# Fitting a two-helix minibinder to a bacterial ferredoxin

The site on this bacterial ferredoxin poses a problem of mixed chemistry. Its helices present leucines among glutamines, threonines and charged residues, so a binder has to cover nonpolar carbon while accommodating polar groups that would otherwise be content in water. Our candidate is a 66-residue minibinder with two helices. Every structure and outcome here is a computed prediction, with no binding measurements behind it.

Target sequence: MNHQATHTASRSLQACIQMCQDCHTTCLQTLSYCLTQGGEHTEKGHLTTLQDCADICQTSADFMLRESHLHQHTCQACAEICLHCAEHCSKMNDETMQRCADVCRQCAESCREMASMHH

Starting binder: SLSKEQREVLLPLQREHSKTYSALRRELRRVMDNGGSKAEKDRVLDAMAEARRLWLRAMIAVFDSN

In silico complex, binder last:
């Protein structure tokens, strides 16, 4: 399968941008949810992980939006941080945290694919 | 874990940030869909970056308020 067509690469880039923006939004919404719950949901490491994930997702999207040739590096970091965030969220057994984990895993997969692409 | 007092400070700030940021994302989408100039896109991206910076400063200040 040949993936060198410019049209295909552009669509993959746009899809990854959208996934990163969706993940960023989800992490911020989840942070708000955690603040309403208190207790373990507001453990500082957990809140920091959500904020870090939101930050790297927006940074990765910004690099791709600006067509930076360096976006593969931020996508690599985004994939790693999103997986870490998903693990943190999965340990909390409620529906909102599981939904956040699922979104973070999807974003990690999209970013890993983008980071491994040559353009 | 955050105290009740810390949560009471952060929650309204986070909700305000989310509301502001959502409006900026809609503006960015509108500018991009309408073929906006680089200057228009940069203006919205700059506003989004400033919003993130302000929220992060608030979050850090509350985390350090022990």
């Amino acid at each position: 399968m040949n993936h060198q067509a410019t049209h295909t690469a552009s669509r993959s880039l746009q899809a990854c941008i959208q996934m990163c923006q969706d993940c960023h939004t989800t992490c911020l919404q989840t942070l708000s949810y955690c603040l309403t719950q208190g207790g373990e949901h507001t453990e500082k490491g957990h809140l920091t992980t959500l904020q870090d994930c939101a930050d790297i997702c927006q940074t990765s999207a910004d690099f791709m939006l600006r067509e930076s040739h360096l976006h593969q590096h931020t996508c690599q970091a985004c994939a790693e941080i999103c997986l870490h965030c998903a693990e943190h969220c999965s340990k909390m057994n409620d529906e909102t945290m599981q939904r956040c984990a699922d979104v973070c895993r999807q974003c990690a997969e999209s970013c890993r694919e983008m980071a491994s692409m040559h353009h | 874990s955050l105290s009740k007092e810390q949560r009471e400070v952060l929650l309204p700030l986070q909700r305000e940030h989310s509301k502001t940021y959502s409006a900026l994302r809609r503006e960015l989408r509108r500018v991009m869909d309408n073929g906006g100039s680089k200057a228009e896109k940069d203006r919205v991206l700059d506003a989004m970056a400033e919003a993130r910076r302000l929220w992060l400063r608030a979050m850090i200040a509350v985390f350090d308020s022990n």

Each mutant is made from the template, meaning the best design so far, and is compared with it. Mutations always refer to the binder.

## Around the target's Asp62 and Leu65

Against the target, the Leu28Arg form is predicted to perform on a par with the template. The binder's Leu28, in helix 1, has no steady partner, whereas arginine forms a salt bridge with the target's Asp62. Elsewhere, binder Arg52 gains a salt bridge to target Asp55, and binder Met32 loses its packing against target Leu65. These changes may offset each other, and the leucine stays.

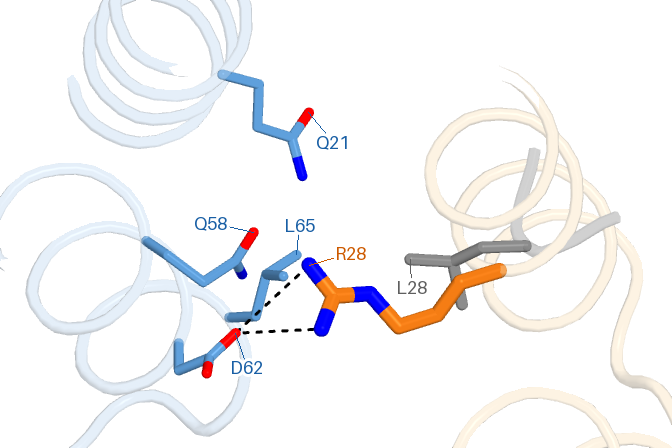
Leu28Arg near the target's Gln21, Gln58, Asp62 and Leu65, with the old side chain in gray, the new one in orange and target residues in blue. The close-ups each come from a single predicted structure, whose polar contacts are dashed; some don't hold up in repeat predictions, and the text doesn't count them.

Computationally, the binder carrying Met32Ile binds comparably to the template. Methionine, late in helix 1, rests on the target's Leu65, which the shorter, branched isoleucine only grazes. The binder's Lys41 and Leu45 pick up contacts with that leucine, perhaps compensating, while its Arg25 loses a hydrogen bond to target Gln58. Met32 is retained.

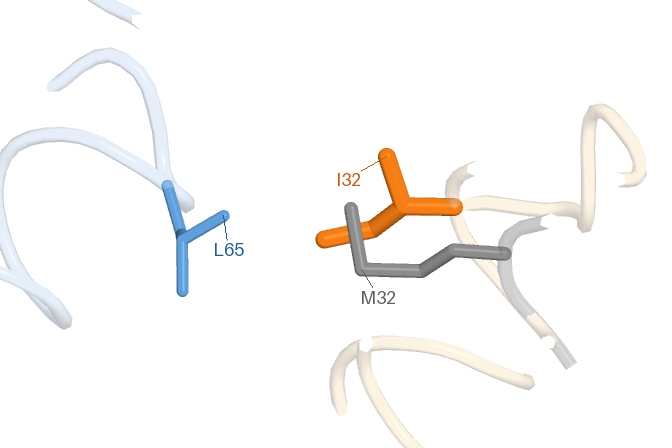
Met32Ile beside the target's Leu65.

## Helix 1 and the N-terminal loop

As a result of Gln14Trp, predicted affinity toward the target is lost. The glutamine hydrogen-bonds to the backbone of target Leu28 and lies against target Ser32 and Leu35. With tryptophan, the model cannot place the binder reliably, so there are no new contacts to read. The double ring may be too bulky here, and the template keeps Gln14.

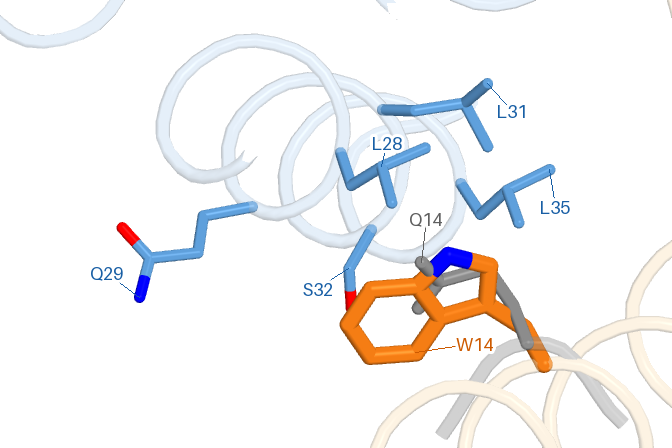
Gln14Trp among the target's Leu28, Gln29, Leu31, Ser32 and Leu35.

Benchmarked against the template, the Leu11Asp variant ranks far lower for predicted binding and is dropped. The binder's Leu11 covers the target's Leu35 and Thr36, while the mutant yields no trustworthy complex. Aspartate offers little nonpolar surface and is costly to strip of water, which probably makes it a poor partner for this patch.

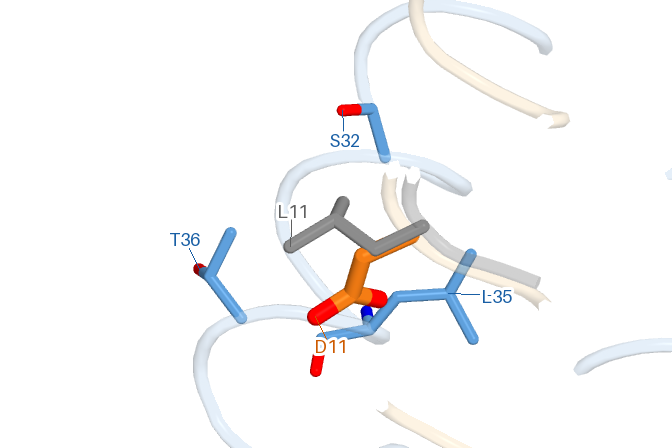
Leu11Asp, laid onto the template's pose, with the target's Ser32, Leu35 and Thr36.

Predicted binding with Arg25Gln improves. The arginine, in helix 1, lies against target Gln21 and hydrogen-bonds to its backbone, as well as to target His24 and Gln58. Glutamine merely brushes the target's Gln21, Thr25 and Gln58, while binder Lys41 gains a hydrogen bond to the backbone of target Leu65.

The contacts do not readily explain this gain. One possibility is that confining a long, charged side chain among uncharged partners costs more than its hydrogen bonds repay. This mutant becomes the template.

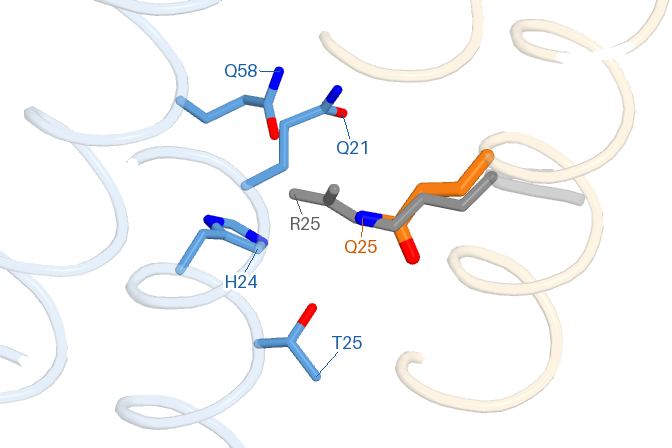
Arg25Gln with the target's Gln21, His24, Thr25 and Gln58.

Leu2His seems to diminish predicted affinity sharply. In the N-terminal loop, the binder's Leu2 hydrogen-bonds through its backbone to target Thr42 and nestles against target Thr42, Lys44 and Leu47. The histidine mutant has no dependable docked position. Histidine could make the same backbone bonds, so the likelier problem is a flat, polar ring replacing a greasy side chain. Leu2 stays.

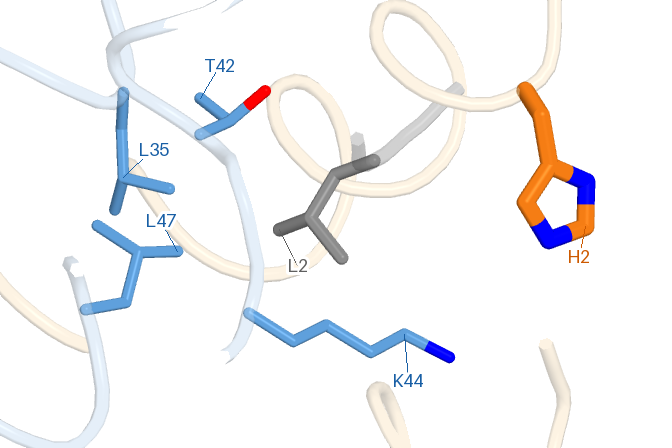
Leu2His, laid onto the template's pose, with the target's Leu35, Thr42, Lys44 and Leu47.

## The binding faces of both helices

Against the target, the Phe63Tyr form is predicted to perform far worse than the template. Near the end of helix 2, Phe63 sits against the target's Lys44 and Leu47 and hydrogen-bonds to Lys44 through its backbone. Tyrosine keeps the packing but loses that bond, and binder Leu2 also slips off Lys44. The extra hydroxyl may unsettle this corner, though such modest changes hardly account for so large a drop. Phenylalanine is kept.

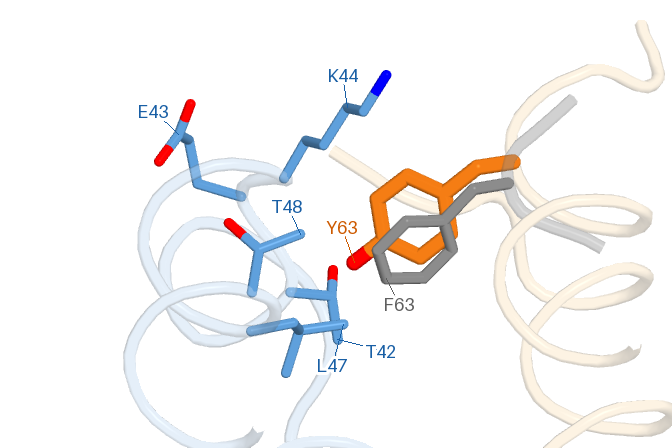
Phe63Tyr beside the target's Thr42, Glu43, Lys44, Leu47 and Thr48.

Computationally, the Tyr21Met mutant binds about as well as the template. The tyrosine, midway along helix 1, leans on target His24 and hydrogen-bonds to target Gln58. Methionine gives up that bond but touches both His24 and Leu28 on the target. The binder's Gln14, His17 and Gln25 also gain packing, while its Asp46 loses a salt bridge to target Arg66. This looks like an even trade of polar contacts for packing, and Tyr21 remains.

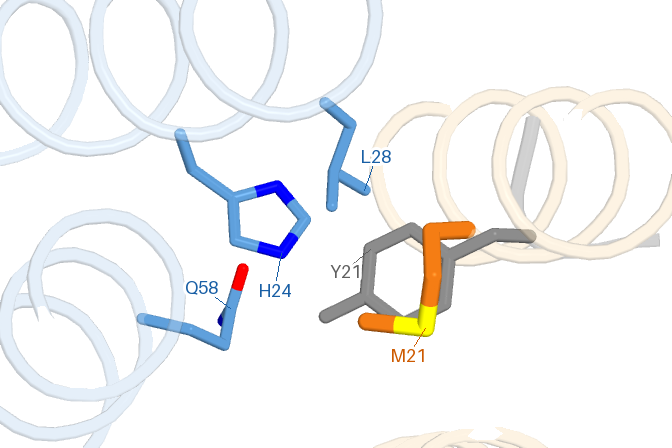
Tyr21Met with the target's His24, Leu28 and Gln58.

As a result of Met59Phe, the model shows a gain in affinity. In the template, this helix 2 methionine packs only against target Gln51. Phenylalanine keeps that contact and reaches the target's Leu31, Leu47 and Thr48, suggesting that its rigid ring fills a largely nonpolar hollow that methionine leaves partly empty.

Elsewhere, binder Arg7 settles against target Leu35 and binder Leu28 against target Leu65. The binder's Leu2 packing and Phe63 backbone bond to target Lys44 both disappear, so those contacts are evidently dispensable in this setting. Phe59 joins Gln25 in the template.

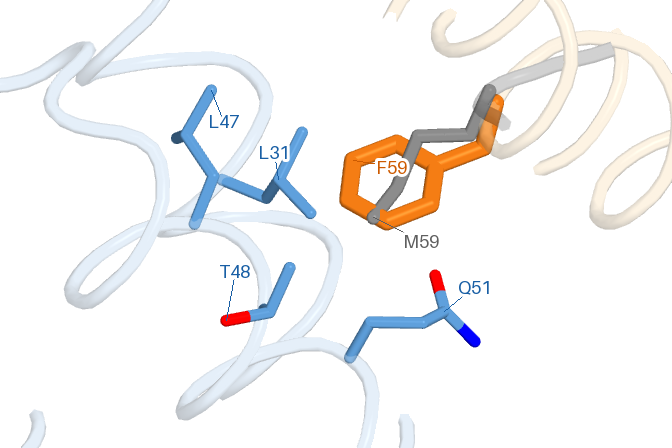
Met59Phe among the target's Leu31, Leu47, Thr48 and Gln51.

Benchmarked against the template, the Gln14Tyr variant ranks higher for predicted binding. In the current template, Gln14 on helix 1 only skims the target's Leu28, Leu31, Ser32 and Leu35. Tyrosine lies firmly against target Leu28 and Ser32, although binder Leu11 loses touch with that serine. A single ring plausibly covers this surface without the bulk of tryptophan, which was tried on an earlier template. Tyr14 is carried forward.

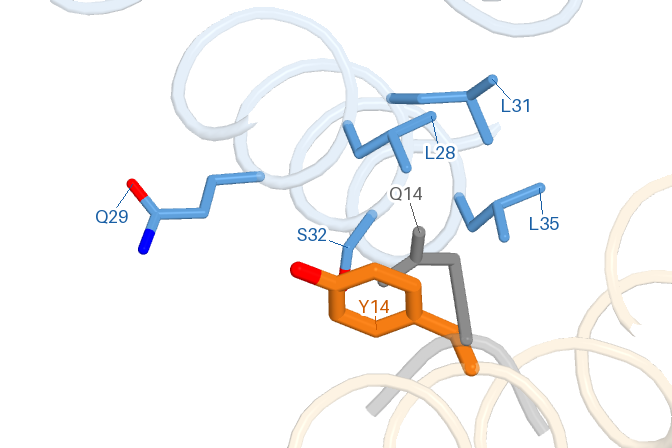
Gln14Tyr with the target's Leu28, Gln29, Leu31, Ser32 and Leu35.

Predicted binding with Tyr14Ser worsens. Serine exchanges the ring's packing on target Leu28 and Ser32 for a hydrogen bond to Ser32. Binder Leu11 regains its contact with that serine, and binder Gln25 packs and hydrogen-bonds with target Gln21. These additions apparently cannot replace the surface the ring covers, so tyrosine stays.

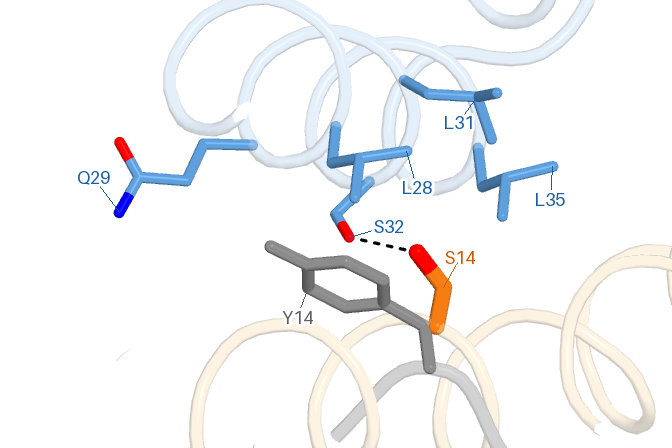
Tyr14Ser with the target's Leu28, Gln29, Leu31, Ser32 and Leu35.

Phe59Leu seems to diminish affinity in the model. Leucine keeps the contact with target Gln51 but no longer reaches the target's Leu31, Leu47 or Thr48, much like the earlier methionine. Being hydrophobic is apparently not enough at this helix 2 position without the size and shape to span the hollow. The template keeps Phe59.

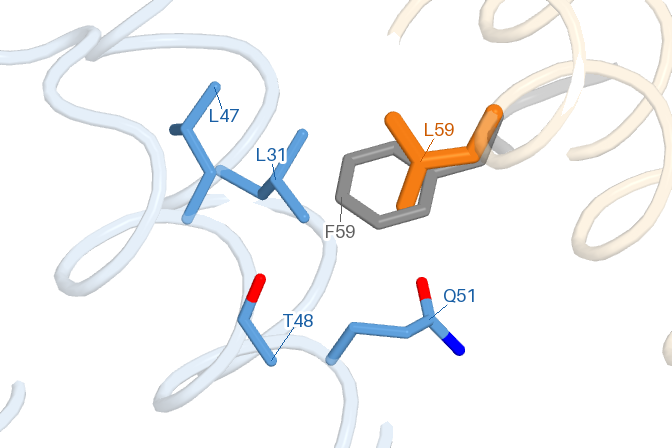
Phe59Leu among the target's Leu31, Leu47, Thr48 and Gln51.

Against the target, the Met48Ile form is expected to perform far worse than the template. Met48, in helix 2, has only glancing contact with the target's Gln21 and Gln58, and isoleucine packs more definitely on Gln58. Binder Gln25 switches its hydrogen bond from target Thr25 to Gln21, and binder Arg52 gains one to the backbone of target Asp55.

Nothing in these contacts explains the drop. Isoleucine branches close to the backbone and might disturb how the binder's helices fit together, but that is conjecture. Methionine is retained.

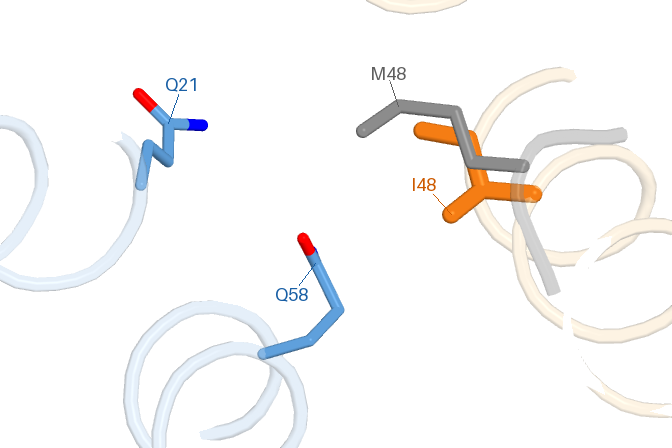
Met48Ile beside the target's Gln21 and Gln58.

## Around the target's Leu47, Leu35 and Arg66

Computationally, the binder carrying Phe59Tyr binds far less favorably than the template. Phenylalanine sits among the target's Leu31, Leu47, Thr48 and Gln51, but with tyrosine no convincing arrangement emerges. The only chemical difference is a hydroxyl, which may lack either room or a hydrogen-bond partner in the hollow. The mutation is set aside.

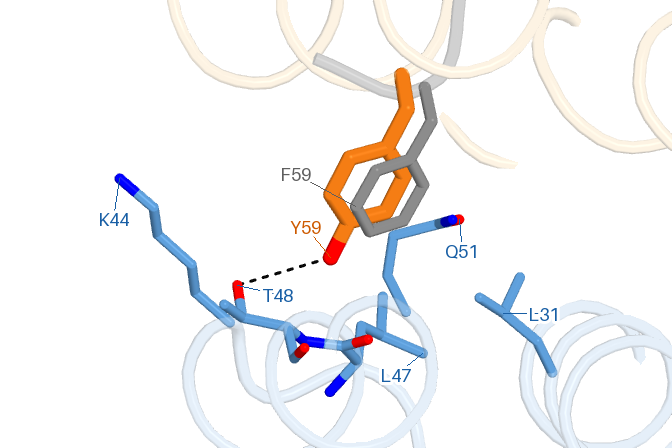
Phe59Tyr with the target's Leu31, Lys44, Leu47, Thr48 and Gln51.

As a result of Phe63Glu, predicted affinity falls steeply. The phenylalanine touches both Lys44 and Leu47 on the target. Glutamate keeps only the packing against Lys44, forming no salt bridge despite the opposite charges, and binder Phe59 loses contact with target Thr48. Together with the tyrosine result, this suggests that the position prefers a wholly nonpolar side chain. Phe63 stays.

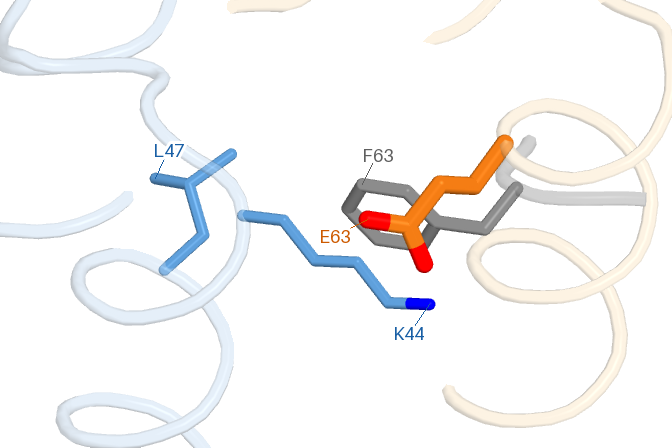
Phe63Glu beside the target's Lys44 and Leu47.

Benchmarked against the template, the Leu11Phe variant ranks lower for computed binding. Both side chains rest on the target's Leu35 and Thr36, so the contacts offer no clear reason. Since aspartate also fared poorly, this helix 1 position may need both the greasiness and the compact shape of leucine, which is kept.

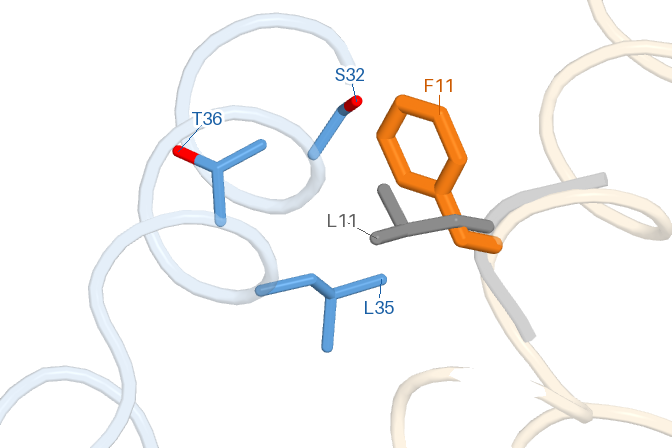
Leu11Phe with the target's Ser32, Leu35 and Thr36.

Predicted binding with Leu10Phe worsens greatly. The binder's Leu10 packs against target Leu35, and so does its replacement, leaving the loss unexplained by contacts alone. The larger ring reaches no new partner and may crowd its neighbors. Leucine remains here too.

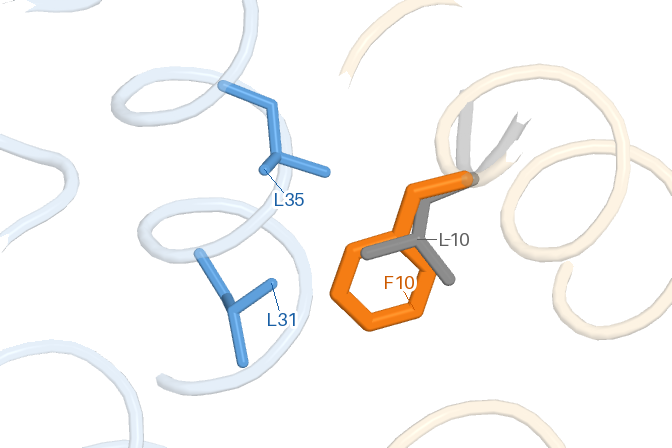
Leu10Phe beside the target's Leu31 and Leu35.

Phe59Trp seems to cut predicted affinity severely. Where phenylalanine spans the target's Leu31, Leu47, Thr48 and Gln51, tryptophan leaves the binder's placement uncertain. With methionine and leucine apparently underfilling the hollow, and tyrosine and tryptophan probably too large or too polar, the acceptable range looks narrow. Phe59 is retained.

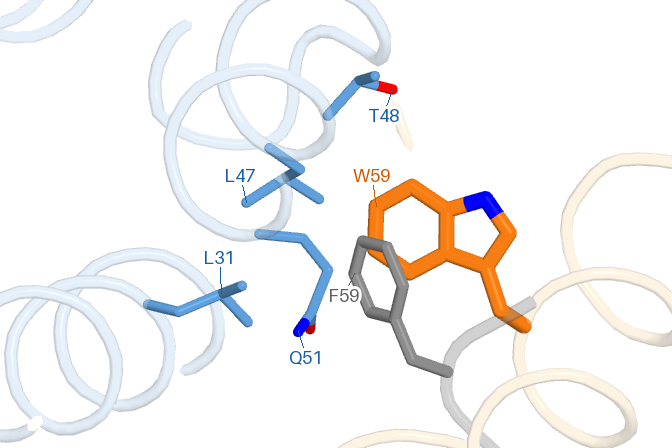
Phe59Trp among the target's Leu31, Leu47, Thr48 and Gln51.

Against the target, the Asp42Glu form is predicted to match the template. Either acid, near the start of helix 2, forms a salt bridge with the target's Arg66. The flexible arginine can presumably accommodate the extra methylene, and with nothing gained, Asp42 stays.

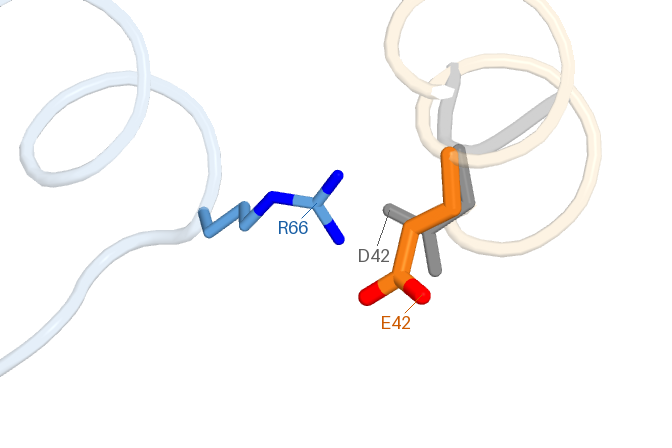
Asp42Glu with the target's Arg66.

## What this target wants from a binder

The best design overall is Gln14Tyr/Arg25Gln/Met59Phe. Its modelled interface is confident, and its predicted binding is far better than that of the starting binder.

Final binder: SLSKEQREVLLPLYREHSKTYSALQRELRRVMDNGGSKAEKDRVLDAMAEARRLWLRAFIAVFDSN

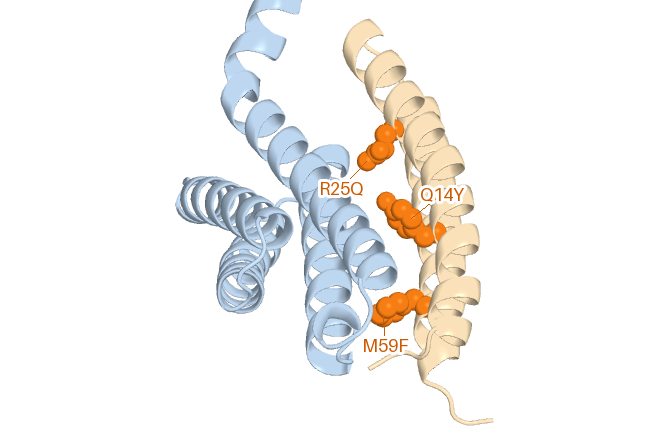
The whole final complex, with the target in pale blue, the binder in pale orange and the side chains that differ from the start as orange spheres.

The predictions favor closely fitted nonpolar side chains over the target's leucines. On helix 2 of the binder, that means phenylalanine at 59, in the hollow lined by target Leu31, Leu47, Thr48 and Gln51, and another at 63, against target Lys44 and Leu47. They also favor leucine at binder position 2, beside target Thr42 and Leu47, and at 10 and 11, over target Leu35. At binder position 14, tyrosine does best among the residues tried, covering target Leu28 and Ser32.

Toward the other end of the site, the predictions prefer glutamine to arginine at binder position 25, where it ends up hydrogen-bonded to target Thr25. They also favor keeping the binder's Met48, despite its faint contact. Binder positions 21, 28, 32 and 42 each tolerate the one substitution tried, with either acid at 42 pairing with target Arg66.

By these predictions, the things to avoid are charged or polar groups at binder positions 2, 11, 59 and 63, phenylalanine at 10 or 11, tryptophan at 14 or 59, smaller replacements for those two rings, and isoleucine at 48. An added hydrogen bond or salt bridge is no guarantee of a gain here, and the computed results more often reward a side chain whose size and shape suit the surface beneath it.